Shaping a Minibinder Against a Hemerythrin-Like Protein

The target is a bacterial hemerythrin-like domain-containing protein, possibly one domain of it: MDMKTLLEHMQAHHGRCDQLYADGENFLLDEQIEEGLESIKSFLNEMERHFQMEETVLFPTFEEISGMRQGPTQVMRMEHQQMRNLLARMSEAVSSGDREEILEVGETMMILMQQHNVKEEGILYPMADQHLASYREELIERMDAVAIPA

The starting design is a 73-residue minibinder: MSRAERREERREILEAAGASMREVRERLRELYALEDADGPDGPDPDRPRTYAEAIDKADRFLALIERVLARYR

Modelled complex:
């Protein structure tokens, strides 16, 4: 059984979030509205779960063990706030059935996710694997246990 | 906020993301140069490859952002 790195684990979760949005976008473009809205709602929920995994488990542990509190994790938290503003607008568009707004906000969101993910996967997660090697299994278990109410 | 104001806000967000990625790309280039100078005997011989891959992704992102922003002109 292969041991997962923090990079591998979190990168896989980035991929799951990307797929949920892509499925929702495709359903909406194919005029399968109900399926599209459900996939976008799942995307919104899984994105918040991802942020909570990082903000309540990964980032605090990294800051404590590495001593780097004014570095990359603070930048990521700021970007999470910006992304949450877009997620809130997307949620509002879902509630009002505004498909054009869902897709326009979604394009911006996916672009922000792409640049955000490059920073995490290229810099932060490798640093986390280096500093947190002995905590890796515990952290993955704790992050997998994070839940957002349905 | 009007639809026009929302569109302008989105344009500003996208421009800031481009600027931020240009700064990150420069940082990644610096990290690549430091780790590559250590060669295969450095503390993490796979780290230069990781940075090179991230630089490539940053380049592709910056090309994308240029294309997307053209629609906001």
């Amino acid at each position: 059984m292969d041991m997962k790195t923090l990079l591998e684990h979190m990168q896989a979760h980035h991929g799951r979030c990307d797929q949920l949005y892509a499925d929702g976008e495709n359903f909406l473009l194919d005029e399968q509205i109900e399926e599209g809205l459900e996939s976008i709602k799942s995307f919104l929920n899984e994105m918040e779960r991802h942020f909570q995994m990082e903000e309540t488990v990964l980032f605090p542990t990294f800051e404590e063990i590495s001593g780097m509190r004014q570095g990359p994790t603070q930048v990521m938290r700021m970007e999470h706030q910006q992304m949450r503003n877009l997620l809130a607008r997307m949620s509002e568009a879902v509630s009002s059935g505004d498909r054009e707004e869902i897709l326009e906000v979604g394009e911006t969101m996916m672009i922000l996710m792409q640049q955000h993910n490059v920073k995490e996967e290229g810099i932060l997660y490798p640093m986390a694997d280096q500093h947190l090697a002995s905590y890796r299994e515990e952290l993955i278990e704790r992050m997998d246990a994070v839940a957002i109410p349905a | 906020m009007s639809r026009a104001e929302r569109r302008e806000e989105r344009r500003e967000i996208l421009e800031a993301a481009g600027a931020s990625m240009r700064e990150v790309r420069e940082r990644l280039r610096e990290l690549y140069a430091l780790e590559d100078a250590d060669g295969p005997d450095g503390p993490d011989p796979d780290r230069p490859r990781t940075y090179a891959e991230a630089i490539d992704k940053a380049d592709r992102f910056l090309a994308l952002i240029e294309r997307v922003l053209a629609r906001y002109r």

The binder's two helices lie against a helical face of the target, where nonpolar Ile111, Leu112, Val118 and Ile123 sit among polar and charged residues. All structures and binding outcomes here are computed, not measured. Each trial alters the template, meaning the best design so far. Changed residues always belong to the binder, and the partners they touch to the target.

Problem 1. Tyr72, in the second helix, has no lasting contact with the target. True or false: Tyr72→Arg is predicted to favor binding.

Solution. False; predicted binding is about the same. The arginine finds no partner either, which probably explains the tolerance. Binder Arg10 trades its salt bridge with Glu104 for one with Glu107.

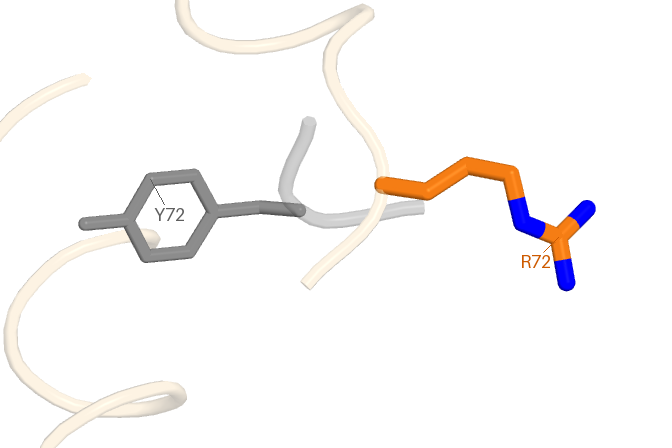
Tyr72→Arg, with the old side chain gray and the new one orange; target residues, blue in close-ups, are too distant to appear here. Here and below, any dashes link polar atoms that lie close in one sampled model; the discussion ignores those that don't recur across predictions.

Problem 2. Lys57, in the second helix, rests on Val118 and forms a salt bridge with Glu121. Is any binding benefit predicted from Lys57→Gly?

Solution. None. It is a large liability, and the binder has no reliable placement. Glycine gives up both the charge and the packing, and may also loosen the helix.

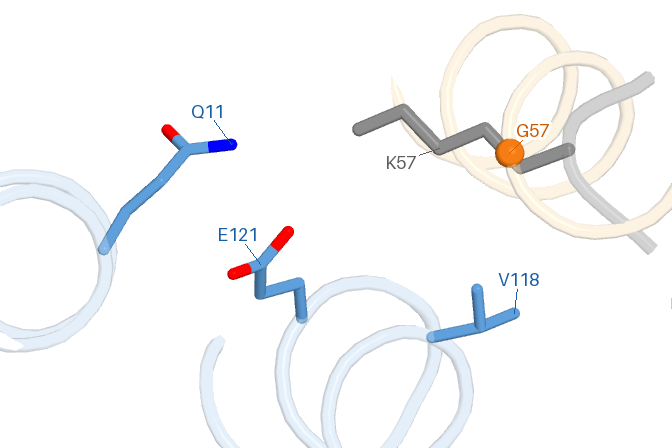
Lys57→Gly beside target Gln11, Val118 and Glu121.

Problem 3. Arg7, in the first helix, has no steady partner. Does Arg7→Tyr do anything to predicted binding at all?

Solution. Not really, it is neutral. Tyrosine also stays unengaged, suggesting that this position contributes little.

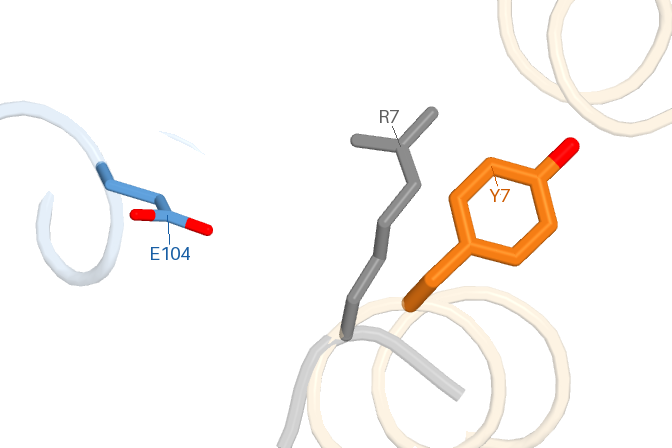
Arg7→Tyr near target Glu104.

Problem 4. Ala17, in the first helix, just grazes Leu112 and Gln115. Does Ala17→Thr strengthen the binder's modelled hold?

Solution. No, predicted binding gets much weaker. Threonine lies more fully against both residues, while binder Arg47 loses its hydrogen bond to Gln130. A branched, partly polar side chain may fit poorly here despite the added contact. The trial leaves the template unchanged.

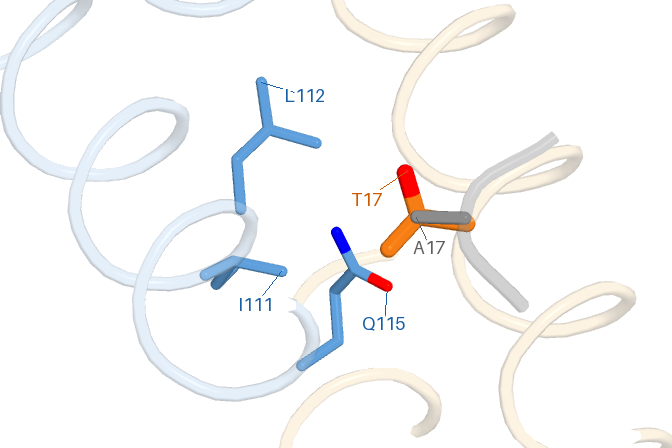
Ala17→Thr beside target Ile111, Leu112 and Gln115.

Problem 5. Glu9 pairs with Arg89, which Met1 brushes; Ser20 hydrogen-bonds to Lys119; Ala54 lightly touches Val118 and Gly122. True or false: Met1→Asn/Glu9→Ile/Ser20→Asn/Ala54→Leu is predicted to favor binding.

Solution. False; it strongly disfavors predicted binding, leaving the pose uncertain. A lost salt bridge or crowding at position 54 could contribute, but the changes cannot be separated.

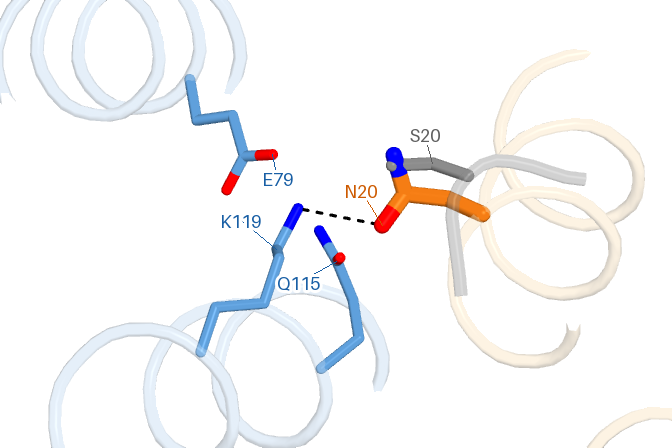
Ser20→Asn beside target Glu79, Gln115 and Lys119.

Problem 6. Arg3 forms salt bridges with Asp98 and Glu101, as Arg71 does with Glu107. Ser20 and Arg47 hydrogen-bond to Lys119 and Gln130, respectively. Is any benefit expected from Arg3→Met/Ser20→Gln/Arg47→His/Arg71→Lys?

Solution. None. Predicted binding falls sharply, with no dependable pose. Disturbing polar links all along the interface may be too much, though no single change can be blamed.

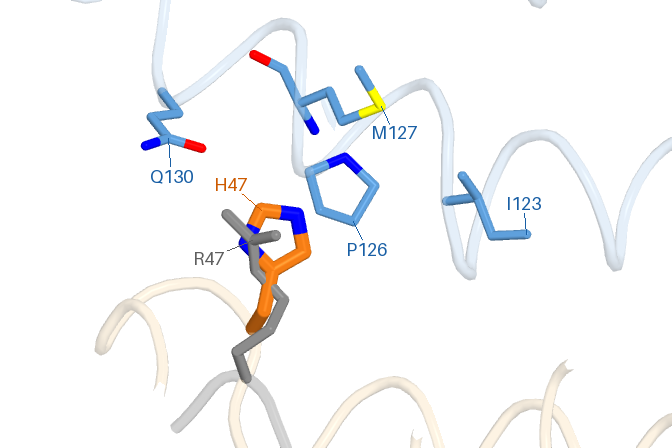
Arg47→His beside target Ile123, Pro126, Met127 and Gln130.

Problem 7. Leu28, in the first helix, sits against Ile123. Does Leu28→Ile affect modelled binding at all?

Solution. Yes, it weakens it. Isoleucine still meets Ile123, and binder Arg47 gains contact with Pro126, so the contacts do not explain the loss. Branching next to the backbone may suit this helix less well.

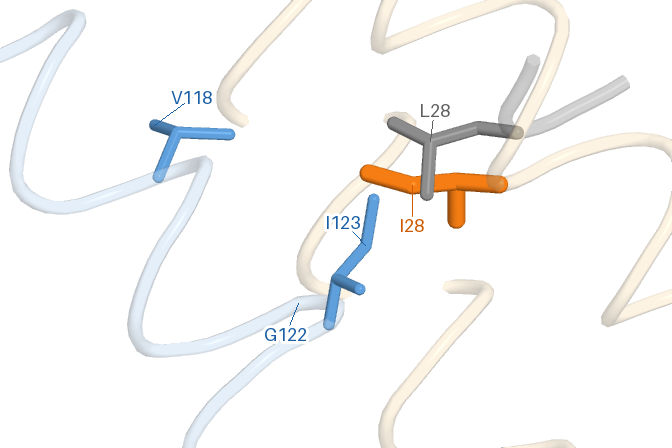
Leu28→Ile beside target Val118, Gly122 and Ile123.

Problem 8. Ala17 skims Leu112 and Gln115, and Tyr51 skims Gly122; Pro40, in the loop, and Arg49 have no stable partners. Does Ala17→Leu/Pro40→Ala/Arg49→Tyr/Tyr51→Phe strengthen the predicted hold?

Solution. No, predicted binding is far weaker and no convincing pose emerges. Given the threonine result, leucine at 17 is a suspect, but the other changes could matter too.

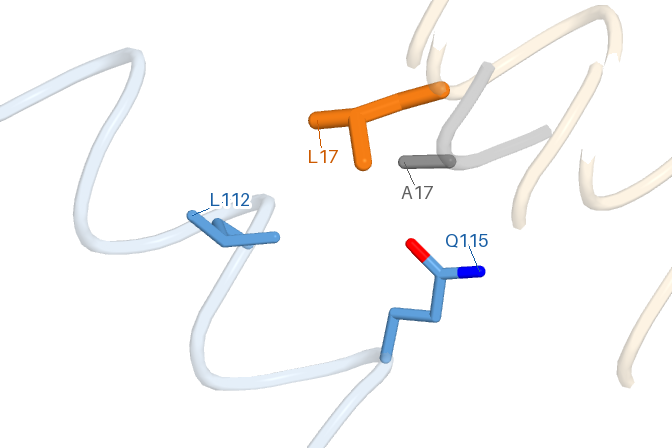
Ala17→Leu beside target Leu112 and Gln115.

Problem 9. Thr50, in the second helix, makes only glancing contact with Glu121, Gly122 and Pro126. True or false: Thr50→Lys is predicted to favor binding.

Solution. False; predicted binding is essentially unaffected. Lysine forms no lasting contact, even with Glu121 nearby, and threonine apparently offers little to lose.

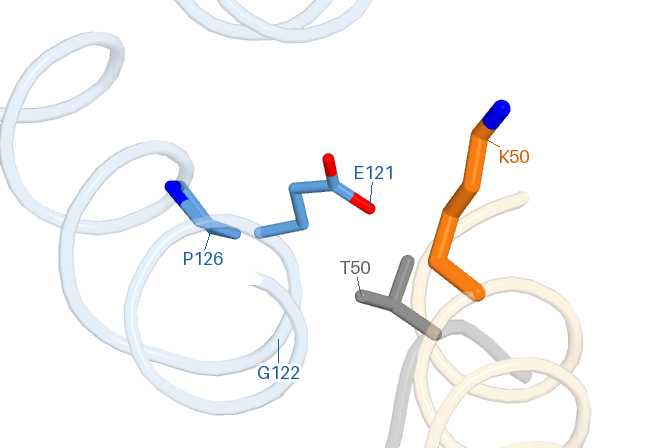
Thr50→Lys near target Glu121, Gly122 and Pro126.

Problem 10. Ser20, in the first helix, hydrogen-bonds to Lys119. Is any binding benefit predicted from Ser20→Leu alone?

Solution. None. It is a severe liability, and the binder's position becomes uncertain. Leucine cannot accept that hydrogen bond and brings greasy bulk into polar surroundings, a likely mismatch.

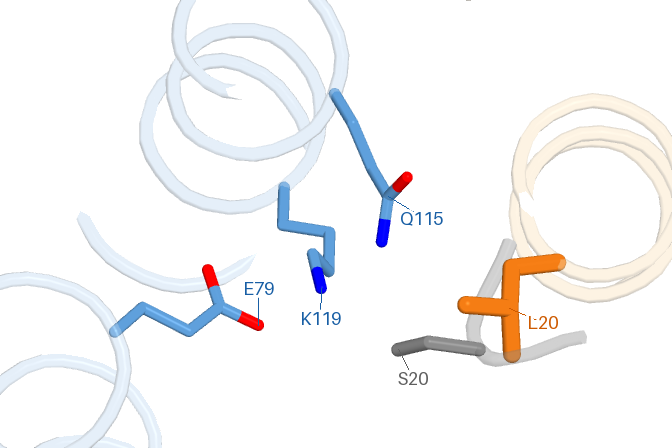
Ser20→Leu beside target Glu79, Gln115 and Lys119.

Problem 11. Along the first helix, Arg6 brushes Glu101, Leu14 contacts Thr108 and Ile111, Met21 lies on Gln115 and Val118, and Leu28 meets Ile123. Does Arg6→Leu/Leu14→Ala/Met21→Phe/Leu28→Phe do anything to predicted binding?

Solution. Yes, it weakens it greatly, and the pose shifts. Leu6 and Ala14 hold nothing, Phe21 moves onto Lys119, and Phe28 touches Pro72, Ile123 and Met127. Binder Glu9 and Arg10 lose their bridges to Arg89 and Glu104. Shrinking one part of the nonpolar face while enlarging another may tilt the helix.

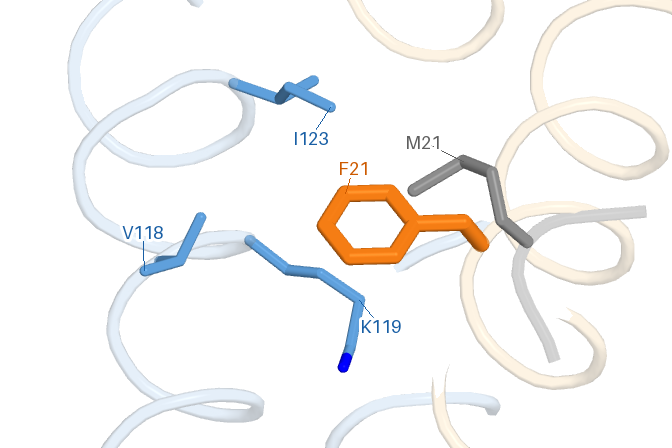
Met21→Phe beside target Val118, Lys119 and Ile123.

Problem 12. Glu9 pairs with Arg89, and Arg10 with Glu101 and Glu104; Ile13 covers Leu112, and Leu14 meets Thr108 and Ile111. Does Glu9→Leu/Arg10→Tyr/Ile13→Ala/Leu14→Met strengthen the modelled hold?

Solution. No, predicted binding drops steeply, without a trustworthy pose. The set removes charges and trims a nonpolar contact together, and either might be costly.

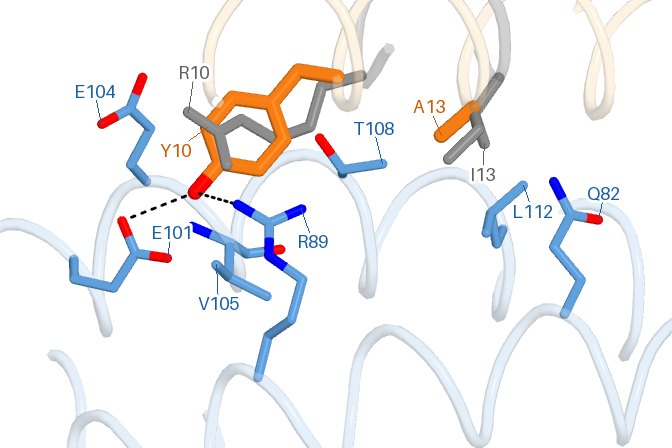
Arg10→Tyr and Ile13→Ala near target Arg89, Glu101, Glu104, Thr108 and Leu112.

Problem 13. Ala17 sits just within reach of Leu112 and Gln115. True or false: Ala17→Asp is predicted to favor binding.

Solution. False; it disfavors predicted binding. Aspartate presses on Gln115 and lies near the like-charged Glu79. The pose shifts, and binder Ser20 switches from Lys119 to Glu79. Repulsion may contribute, but uncharged threonine fares worse still, so the shared problem may be a space best suited to alanine.

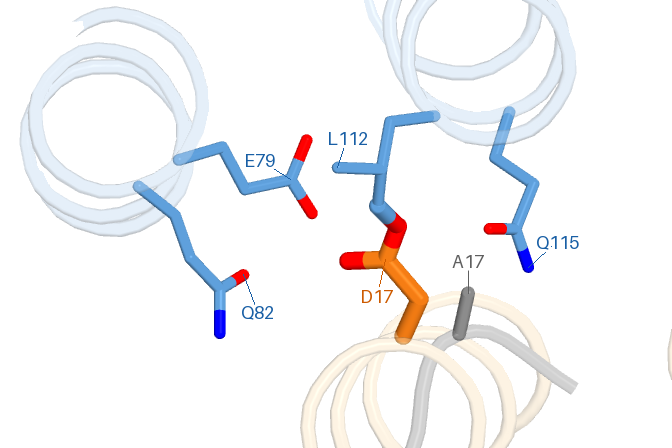
Ala17→Asp beside target Glu79, Gln82, Leu112 and Gln115.

Problem 14. Arg7 holds nothing on the target for long. Is any benefit expected from reversing its charge with Arg7→Glu?

Solution. No benefit, no harm in the prediction. Glutamate sits near the like-charged Glu104, and binder Val68 slips off Ile111. As with tyrosine, the position seems too peripheral to matter much.

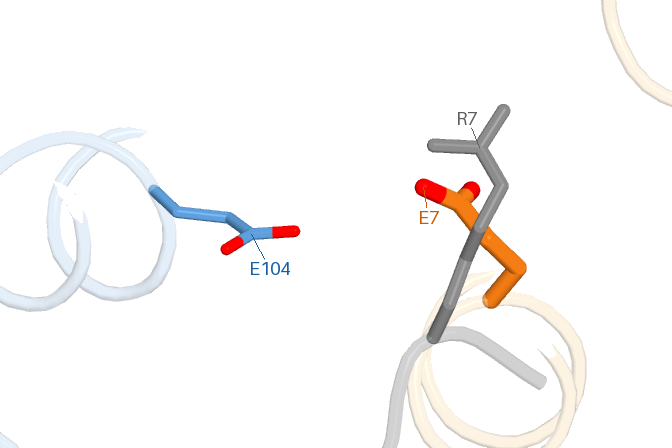
Arg7→Glu near target Glu104.

Problem 15. Arg3 pairs with Asp98 and Glu101, and Leu28 meets Ile123. In the second helix, Phe61 covers Ile111, Gln114 and Gln115, and Val68 touches Ile111. Does Arg3→Trp/Leu28→Arg/Phe61→Trp/Val68→Ala alter predicted binding at all?

Solution. Yes, it weakens it drastically, and no reliable pose remains. Charge against Ile123 and reshaped packing around Ile111 are plausible causes, neither tested alone.

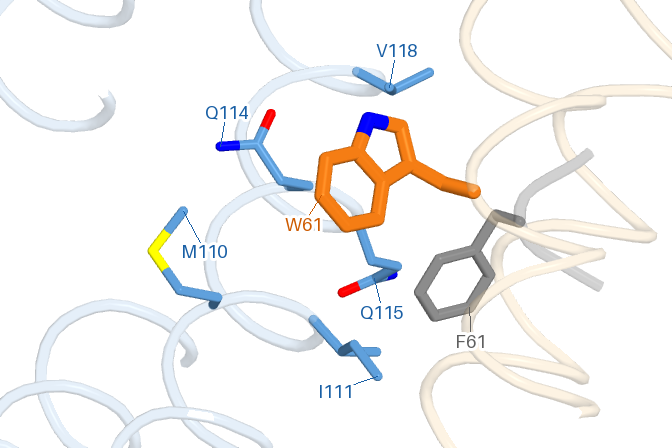
Phe61→Trp beside target Met110, Ile111, Gln114, Gln115 and Val118.

Problem 16. Thr50 only skirts Glu121, Gly122 and Pro126. Does Thr50→Ile strengthen the binder's modelled hold?

Solution. Yes, predicted binding is much stronger, and this design becomes the template. Isoleucine reaches target Leu7, while binder Arg47 settles against Pro126. Replacing threonine's hydroxyl with hydrocarbon probably captures a nonpolar contact that neither threonine nor lysine makes.

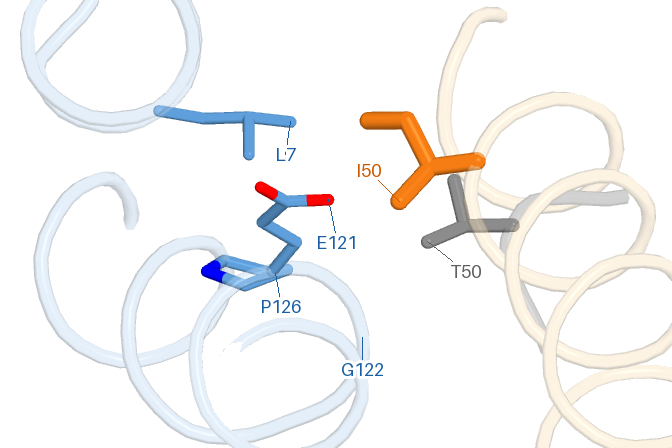
Thr50→Ile beside target Leu7, Glu121, Gly122 and Pro126.

Problem 17. In the Ile50 template, Leu64 of the second helix lightly touches Ile111 and Gln114. True or false: Leu64→Arg is predicted to favor binding.

Solution. False; predicted binding stays about level, so Leu64 is kept. Arginine hydrogen-bonds to Gln114, but that bond may merely replace one with water.

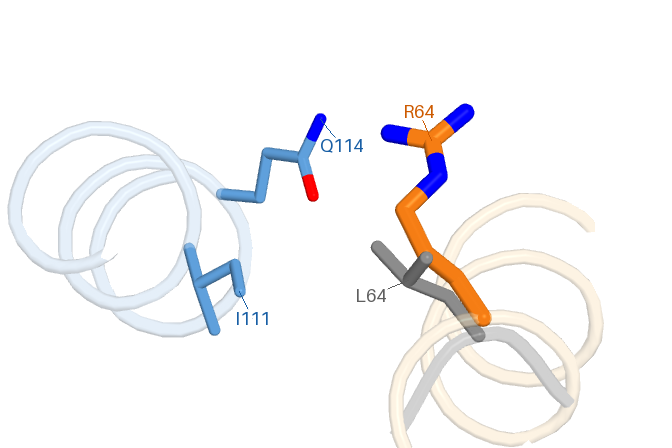
Leu64→Arg beside target Ile111 and Gln114.

Problem 18. In the template's first helix, Leu14 meets Ile111, Ser20 hydrogen-bonds to Lys119, Arg27 lies on Ile123, and Leu34 has no steady partner. Is any benefit expected from Leu14→Ile/Ser20→Asp/Arg27→Tyr/Leu34→Ala?

Solution. Yes, a predicted benefit, and the whole set is carried forward. Asp20 forms a salt bridge with Lys119 and a hydrogen bond with Gln115, despite lying near Glu79. Ile14 and Tyr27 keep their predecessors' partners, Ala34 stays unengaged, and binder Ile65 joins the packing on Ile111. The new charge pair is a plausible contributor, but no change earns individual credit.

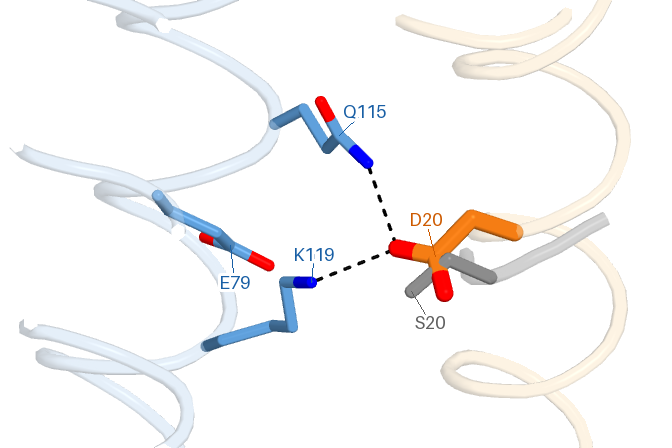
Ser20→Asp beside target Glu79, Gln115 and Lys119.

The best design combines Leu14→Ile/Ser20→Asp/Arg27→Tyr/Leu34→Ala/Thr50→Ile. It has a confidently modelled interface and far better predicted binding than the start: MSRAERREERREIIEAAGADMREVREYLRELYAAEDADGPDGPDPDRPRIYAEAIDKADRFLALIERVLARYR

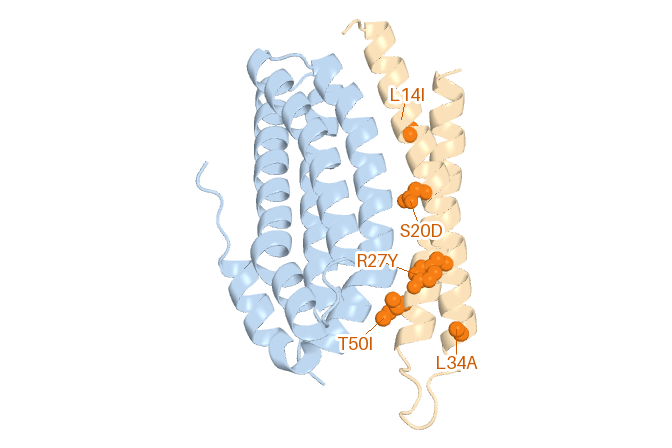
The final complex, target pale blue and binder pale orange, with side chains that differ from the start as orange spheres.

What, then, does this target want? The predictions favor a well-fitted nonpolar face. Binder Ile13 covers Leu112; Ile14, Phe61, Ile65 and Val68 surround Ile111; Met21 lies on Gln115 and Val118; and Tyr27 and Leu28 meet Ile123. The clearest gain comes from a branched nonpolar side chain at binder position 50, reaching target Leu7.

Around that face, the predictions favor complementary charges: binder Lys57 against Glu121, and a short hydrogen-bond acceptor, serine or aspartate, at position 20 against Lys119. Binder Glu9 pairs with Arg89, and arginines 3, 6, 10 and 71 face the acidic stretch of Glu101, Glu104 and Glu107, though none of these is changed alone.

They also favor keeping alanine at binder position 17 and leucine at 28, and avoiding glycine at 57 or leucine at 20. Binder positions 7, 64 and 72 tolerate the changes tried but gain nothing. A new contact is no guarantee of better predicted binding; the side chain also has to suit the space it fills.